A binder for this site on the CARD domain-containing protein from the Microgenomates group has to cover nonpolar side chains that lie among acidic and basic ones on a helical surface. Burying the former is favorable, but their charged neighbors must keep their water or find polar partners.

The target sequence is: MTDKAKAKAIVTLENLRLVESEIFRVASRHGVKSVDELDNLITKGKLSEDKVGEDLFRLDHLISEKDRLEKELKKLSVKKSYAWKSLQDLL

The starting nanobody (VHH) sequence is: QWQLVESGGGLVQAGGSLRLSCTASGFAVSKHGMAWYRQTAGNEREWVAFILIEGATLYAKSVKGRFTISRDNAKNTVYLQMNSLKPEDTAVYYCATFDYSGGPLESREYWGQGTPVTVSS

Backbone model:
Amino acid sequence: MTDKAKAKAIVTLENLRLVESEIFRVASRHGVKSVDELDNLITKGKLSEDKVGEDLFRLDHLISEKDRLEKELKKLSVKKSYAWKSLQDLL
Amino acid sequence: QWQLVESGGGLVQAGGSLRLSCTASGFAVSKHGMAWYRQTAGNEREWVAFILIEGATLYAKSVKGRFTISRDNAKNTVYLQMNSLKPEDTAVYYCATFDYSGGPLESREYWGQGTPVTVSS
């Protein structure tokens, strides 16, 4: 792997960690760990869509950015440690 | 550079309808979530409607059932169909999107110039 490819992989991994941390922070604001849990609370009437709609909009963008960064890592032939933990070790 | 241009605002009687348009340039509306906000004098902008990247829609409680957000990817345009308009819908309406490609701390907000809507009783 070239020095330019290594530098791009490091930046991509750091951006992915930041995006994942922000996803968790936004979901945690509502006492949940995922977008699906948040949407379920809104559907059941336990949270007002007015109060959380902007957080859902933000989460939608963050999840899209996460997917883009994961695809970029695949192009660089780099496994992220936290992506592996997120996908394989969800308990 | 990303730009958003709103149009379609005006004066309408209570109970009437208007259709707002937001034409985007510099990016594809099919690849980003798009938003309508509104602002009354002396108040902060408030969320009205979102269309998510994959097409799901969200509405503020005050407009749900009366307003519909949609997009036309071929025209790179987002619409807000406003039906059963009330005087309290009087506001400047803004189209918006966000770019997170630089990470959450580097996010950018893009706003149109706004299109005024007045609903008379």

All structures and outcomes here are computed rather than measured, with each predicted complex judged at its interface. Each candidate is made from, and compared with, the best design so far, called the template.

In the starting model, binder Ala35, Phe50, Leu52 and Phe98 gather around target Phe57. The backbones of binder Gly33 and Ile53 hydrogen-bond to target His61 and Asp60, respectively, while the nanobody framework meets target Glu49, Asp50 and Glu54.

The H32Y/P104G candidate is predicted to be inconsequential, and the template stays. Binder position 32, in CDR1, only grazes target His61 as either histidine or tyrosine. In CDR3, glycine gives up the packing of Pro104 against target Leu18 and Val19, leaving faint contact with Val19 and Leu62. That packing appears to contribute little, unless the two changes offset each other.

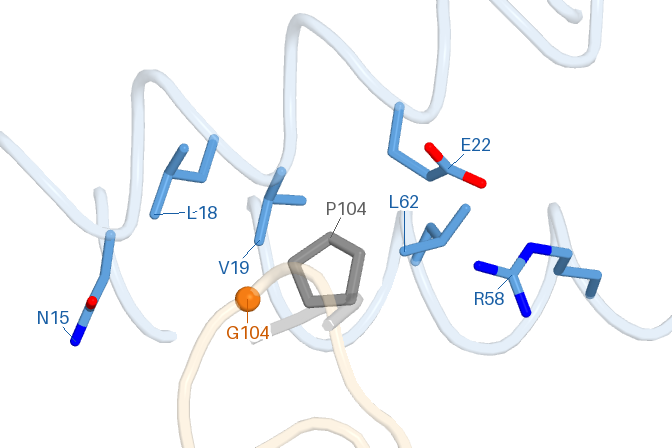
P104G is shown near target Leu18, Val19 and Leu62, with old side chains in gray, new ones in orange and target residues in blue throughout the close-ups. Only one of the repeated predictions is pictured each time, with dashes for its possible hydrogen bonds; only those that persist from model to model count as bonds in the text.

The predicted effect of G33N/L58Y on binding is strongly negative. In the template, the CDR1 backbone at Gly33 bonds to target His61, and Leu58 of CDR2 rests against target Glu49 and Leu56. The candidate has no reliable modelled placement. Both changes add bulk at the interface, so crowding is plausible, but neither can be blamed alone.

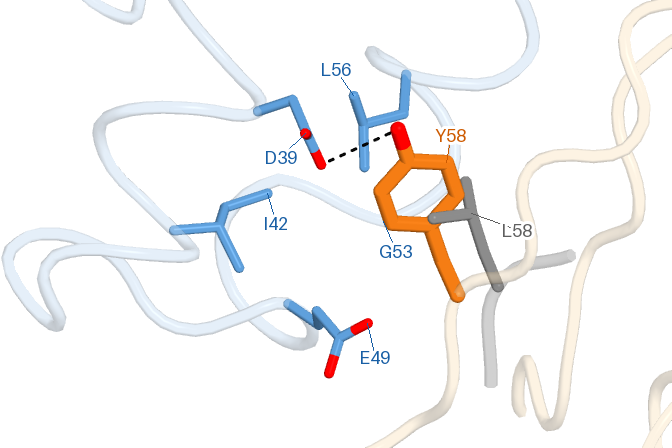
L58Y is shown with target Ile42, Glu49 and Leu56.

The model suggests that G33A leaves affinity for the target lower than before. Alanine adds only a methyl group where the binder backbone meets target His61, yet the binding geometry becomes uncertain. The loop may depend on the close approach or the backbone conformations that glycine allows.

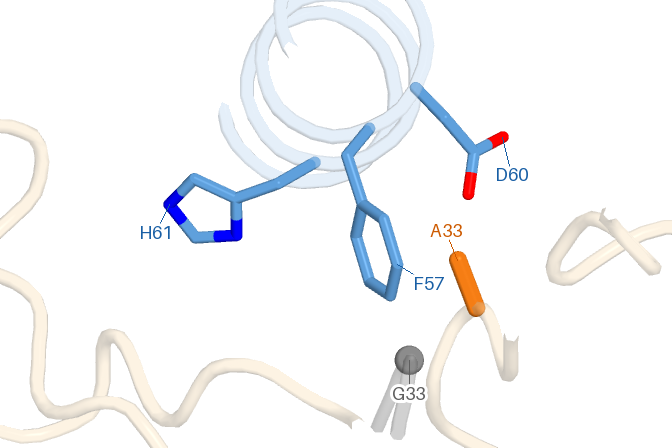
G33A is shown beside target Phe57, Asp60 and His61.

For I53K, the computed verdict is detrimental. Binder Ile53, in CDR2, lies against target Asp60 as well as bonding to it through the backbone. Lysine could in principle pair with that acid, but no dependable complex emerges. The compact, branched isoleucine may fit better than a flexible, charged chain.

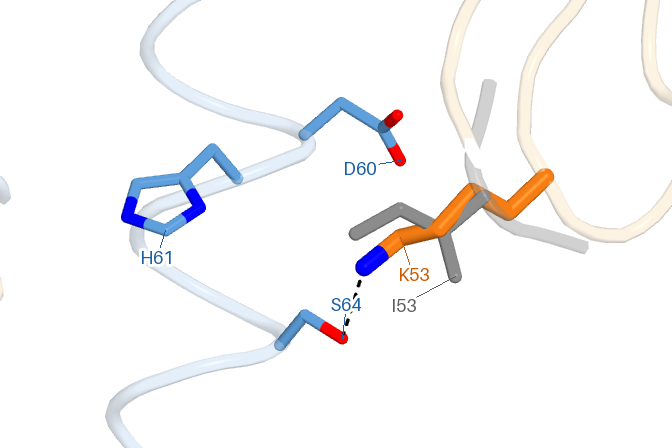
I53K is shown with target Asp60, His61 and Ser64.

The expected effect of S101D/P104D on binding is negative. In CDR3, Ser101 brushes target Glu65 and Arg68, while Pro104 covers target Leu18 and Val19. The new contacts cannot be assigned with confidence. Added carboxylates may be poorly suited to a nonpolar patch with acids nearby, although their separate effects are unknown.

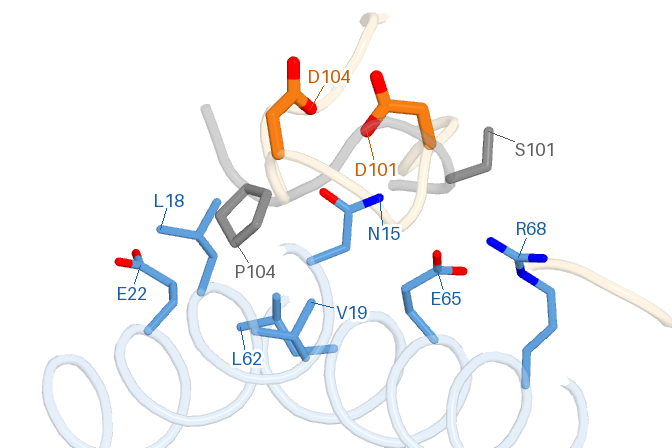
S101D/P104D is laid onto the template's pose, near target Leu18, Val19, Glu22, Glu65 and Arg68.

According to the model, G33R lowers affinity. Arginine brings a positive charge near target Asp60, but the candidate yields no trustworthy arrangement to replace the glycine's backbone contact with target His61. As with alanine, the loss of glycine itself may be the difficulty.

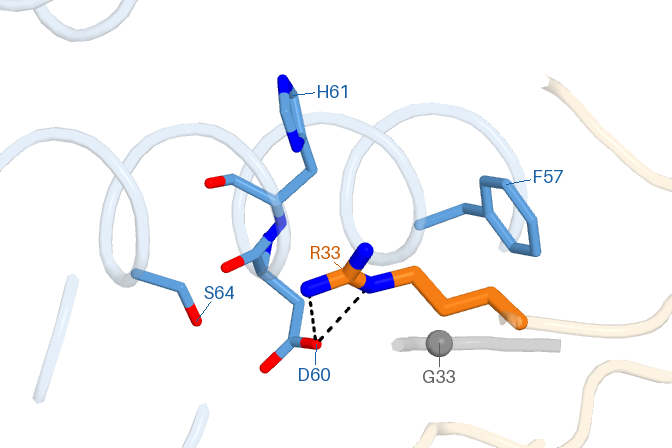
G33R is shown among target Phe57, Asp60, His61 and Ser64.

The T97S candidate is scored as detrimental in the prediction. Binder Thr97, at the base of CDR3, has only marginal contact with target His61, and with serine the complex is poorly defined. The contacts do not explain this loss; the missing methyl group might normally support the loop.

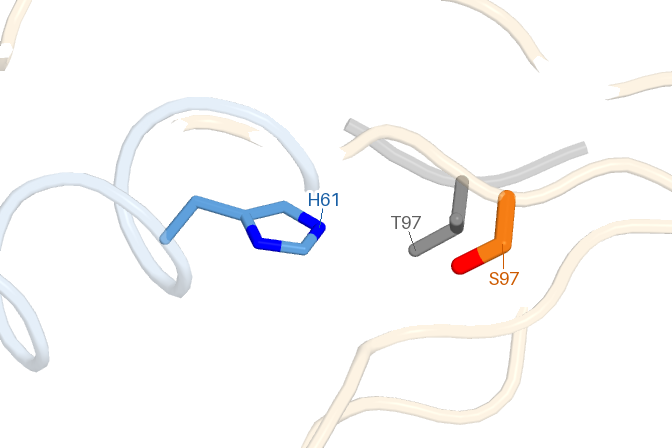
T97S is shown with target His61.

The modelled effect of L52D on binding is negative. Leu52 of CDR2 lies against target Phe57 and Asp60, whereas the aspartate candidate cannot be placed reliably. A likely reason is that aspartate offers the ring less nonpolar surface while bringing a like charge toward the target's acid.

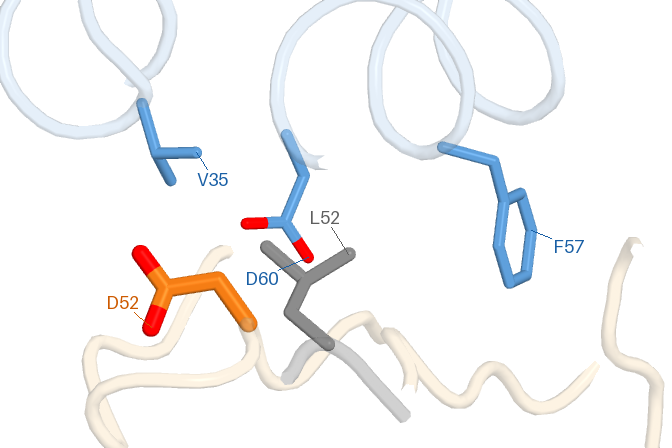
L52D is shown with target Val35, Phe57 and Asp60.

The model suggests that L52H leaves affinity far lower than before. The binder leucine's contacts with target Phe57 and Asp60 again give way to an uncertain complex. Histidine is mostly neutral, so charge repulsion alone seems insufficient to explain this position, and leucine's shape and aliphatic character probably matter.

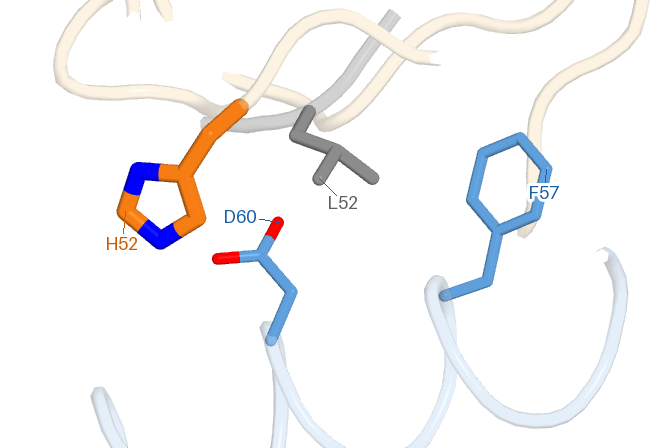
L52H is shown beside target Phe57 and Asp60.

For F98L, the predicted verdict is beneficial. In CDR3, Phe98 packs against target Phe57, and leucine keeps that contact while also reaching target His61. A smaller, branched side chain may settle between the two target rings more easily than a rigid phenyl group does. This candidate becomes the template.

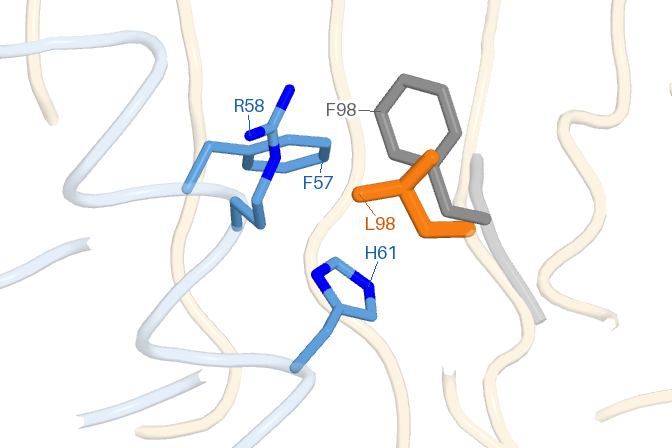
F98L is shown with target Phe57, Arg58 and His61.

The computed effect of L52V/S101W on binding is negative. Binder Val52 keeps contact with target Asp60 but loses Phe57, and Trp101 finds no consistent partner where serine skimmed target Glu65 and Arg68. The nanobody shifts: its Gly33 backbone bond moves from target His61 to Asp60, and framework Tyr37 loses its hydrogen bond to target Glu54. Shortening residue 52 could cause this, although the pair does not isolate it.

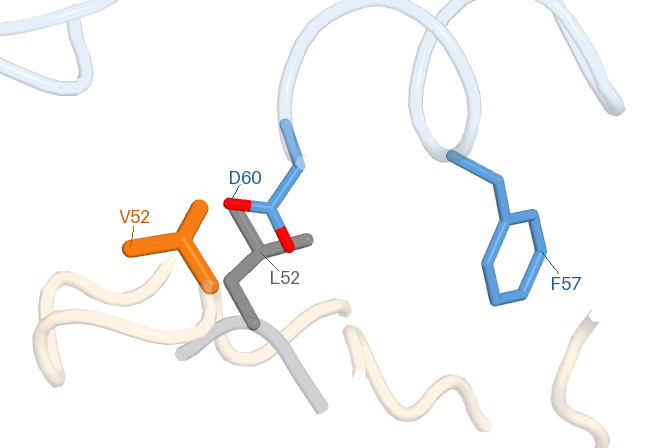
L52V is shown with target Phe57 and Asp60.

In the model, I53P leaves affinity much lower than the template's. Binder Ile53 holds target Asp60 through both packing and a backbone hydrogen bond, and no convincing placement is found with proline. Because proline lacks an amide hydrogen and restricts the backbone, it may remove that bond and distort CDR2.

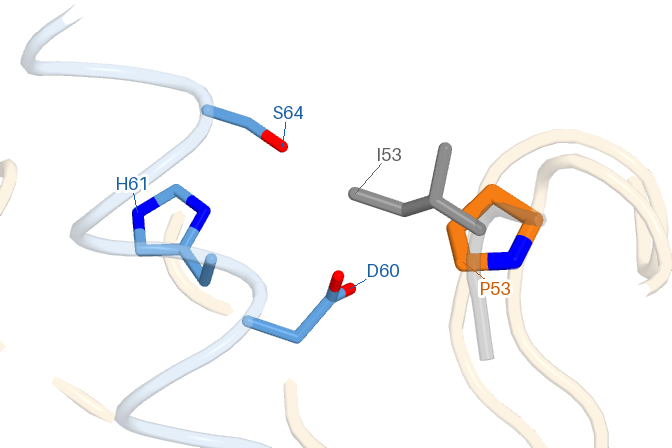
I53P is shown near target Asp60, His61 and Ser64.

The F50Y candidate is predicted to be detrimental. Phe50 of CDR2 covers target Gly53, Glu54 and Phe57; tyrosine instead lies against Leu56, Phe57 and Asp60 and hydrogen-bonds to the last. The binder moves, losing the bonds from its Gly33 to target His61 and from its Tyr37 to target Glu54. Accommodating the hydroxyl apparently costs more than the new contacts return.

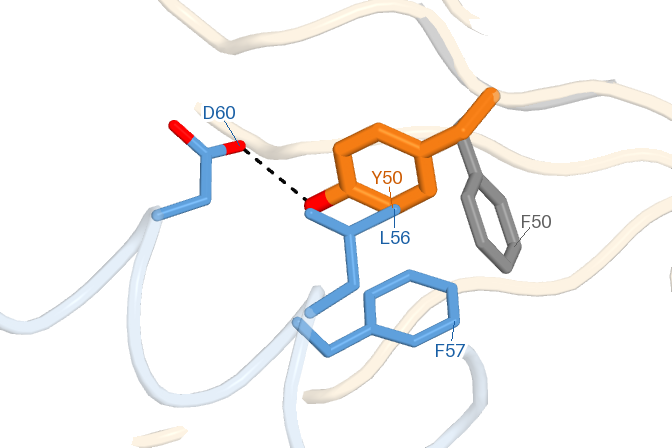
F50Y is shown with target Leu56, Phe57 and Asp60, with the old binder laid onto the new pose.

The effect of I53Y on binding is expected to be negative. The backbone bond to target Asp60 survives, but the binder side chain now packs against target Ser64 instead of Asp60. Elsewhere, binder Leu98 gains a backbone bond to target His61, and framework Trp47 loses contact with target Asp50. The fit of the side chain at position 53 therefore seems to matter alongside its backbone bond.

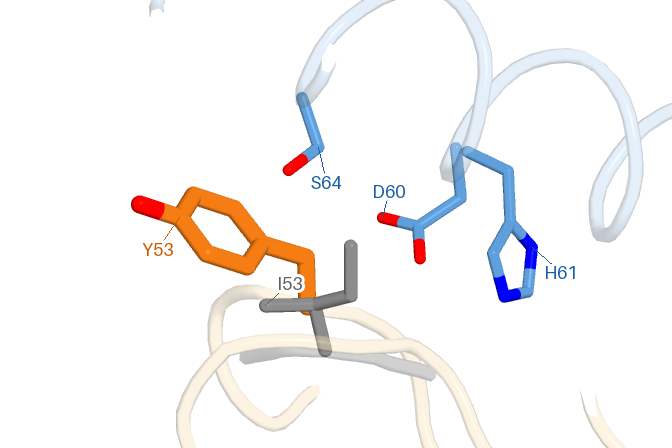
I53Y is shown with target Asp60, His61 and Ser64.

The model suggests that A56R leaves affinity higher than before. Ala56 of CDR2 has no persistent contact with the target, whereas arginine forms a salt bridge with target Asp39. Its length probably lets it reach an acid at the rim without disturbing the central packing. The change joins F98L in the template.

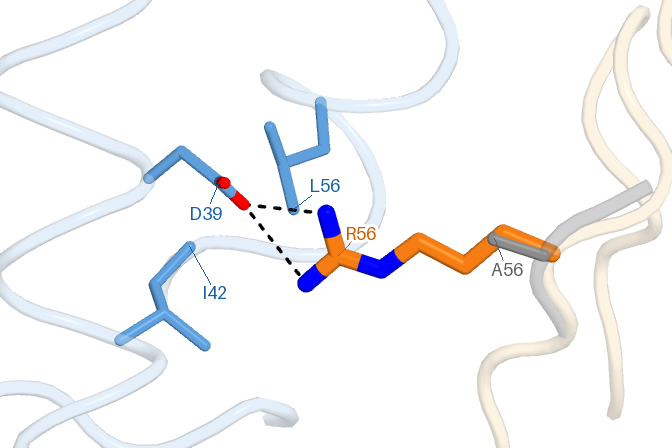
A56R is shown with target Asp39, Ile42 and Leu56.

For L52A, the computed verdict is detrimental. Alanine loses the binder leucine's contact with target Phe57 and scarcely reaches Asp60. The nanobody shifts, with its Gly33 bonding to target Asp60 instead of His61 and its Tyr37 releasing target Glu54. The resemblance to L52V/S101W suggests that leucine's full length keeps the surfaces in register.

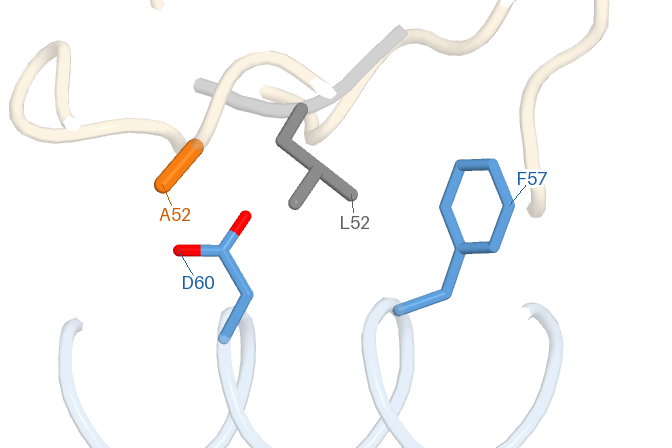
L52A is shown beside target Phe57 and Asp60.

The predicted effect of A35I/F50M on binding is positive. In CDR1, Ile35 offers target Phe57 more nonpolar surface than alanine does, while Met50 of CDR2 retains target Gly53 and Phe57 but gives up Glu54. Binder Leu98 gains packing against target Arg58, and binder Tyr100 loses its hydrogen bond to that residue. A larger side chain beside a more flexible one may enclose the target ring better, but neither change can be credited separately. Both enter the template.

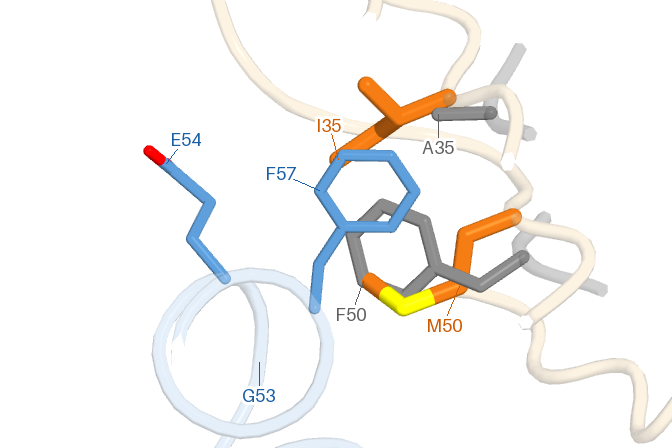
A35I/F50M is shown with target Gly53, Glu54 and Phe57.

The model indicates that G33T/L52K leaves affinity far lower than before. Binder Thr33 keeps the backbone bond to target His61, adds packing against Phe57, Asp60 and His61, and hydrogen-bonds to Asp60. Binder Lys52 forms a salt bridge with target Asp39 but abandons Phe57. Framework Arg45 also pairs with target Glu54, yet the nanobody's own Glu54 comes close to the like charge of target Asp60, and binder Trp47, Ile53 and Tyr100 each lose some packing. Repulsion and poorer nonpolar fit may outweigh the added bonds.

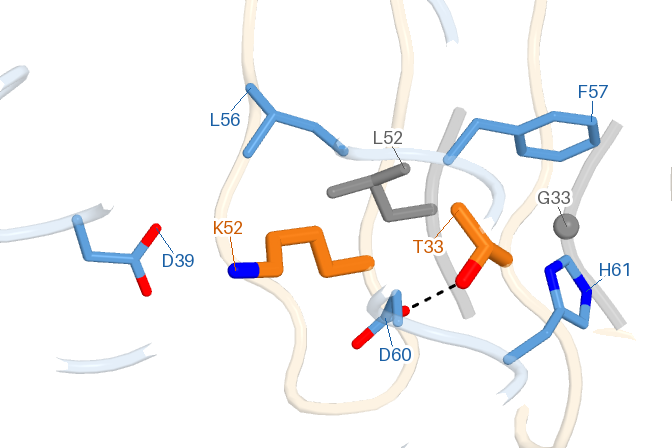
G33T/L52K is shown with target Asp39, Phe57, Asp60 and His61.

The G33L candidate is predicted to be severely detrimental. Where the binder's glycine bonds to target His61, leucine leaves the complex without a well-defined geometry. Every candidate replacing this glycine fares worse, whether the new side chain is small, polar, charged or nonpolar, which suggests a constraint of space or backbone shape.

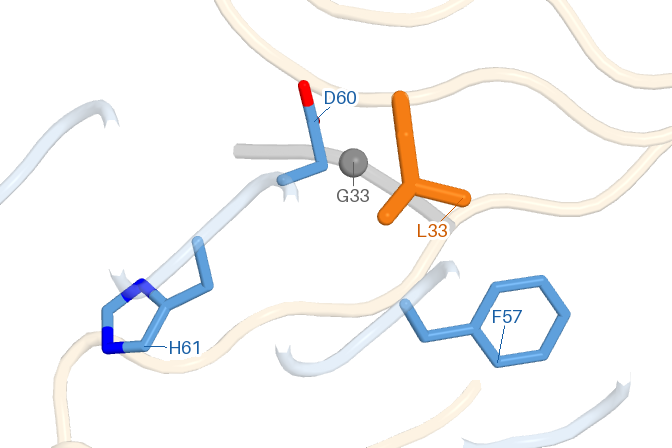
G33L is shown near target Phe57, Asp60 and His61.

The best design overall carries A35I/F50M/A56R/F98L. It is predicted to bind far better than the starting nanobody, with moderate confidence in its modelled interface.

Its sequence is: QWQLVESGGGLVQAGGSLRLSCTASGFAVSKHGMIWYRQTAGNEREWVAMILIEGRTLYAKSVKGRFTISRDNAKNTVYLQMNSLKPEDTAVYYCATLDYSGGPLESREYWGQGTPVTVSS

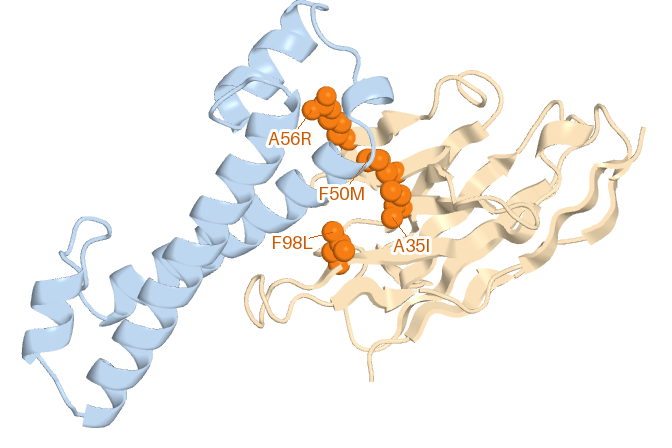
The final complex is shown with the target in pale blue, the binder in pale orange and the A35I/F50M/A56R/F98L side chains as orange spheres.

The predictions favor a binder that surrounds target Phe57 with nonpolar, nonaromatic side chains: leucine at positions 52 and 98, with Ile35 and Met50 as a pair. Beside this cluster they favor binder Gly33, whose backbone meets target His61, and Ile53, which both bonds to and packs against target Asp60. At the rim, a long basic side chain suits binder position 56. Its partner is target Asp39 when introduced and Glu49 in the final model, so the acidic neighborhood may matter more than a particular pairing.

Binder Tyr37, Trp47 and Lys61 engage the target stretch from Asp50 to Glu54, and binder Tyr100 covers target His61, Leu62 and Glu65, although no candidate tests alternatives to them. The predictions argue against adding a side chain at binder position 33, shortening position 52 or making it polar, and placing proline, lysine or tyrosine at 53. They also disfavor tyrosine at 50, serine at 97 and paired aspartates at 101 and 104. New polar contacts appear useful when they leave the packing around target Phe57 and the neighboring backbone bonds in place.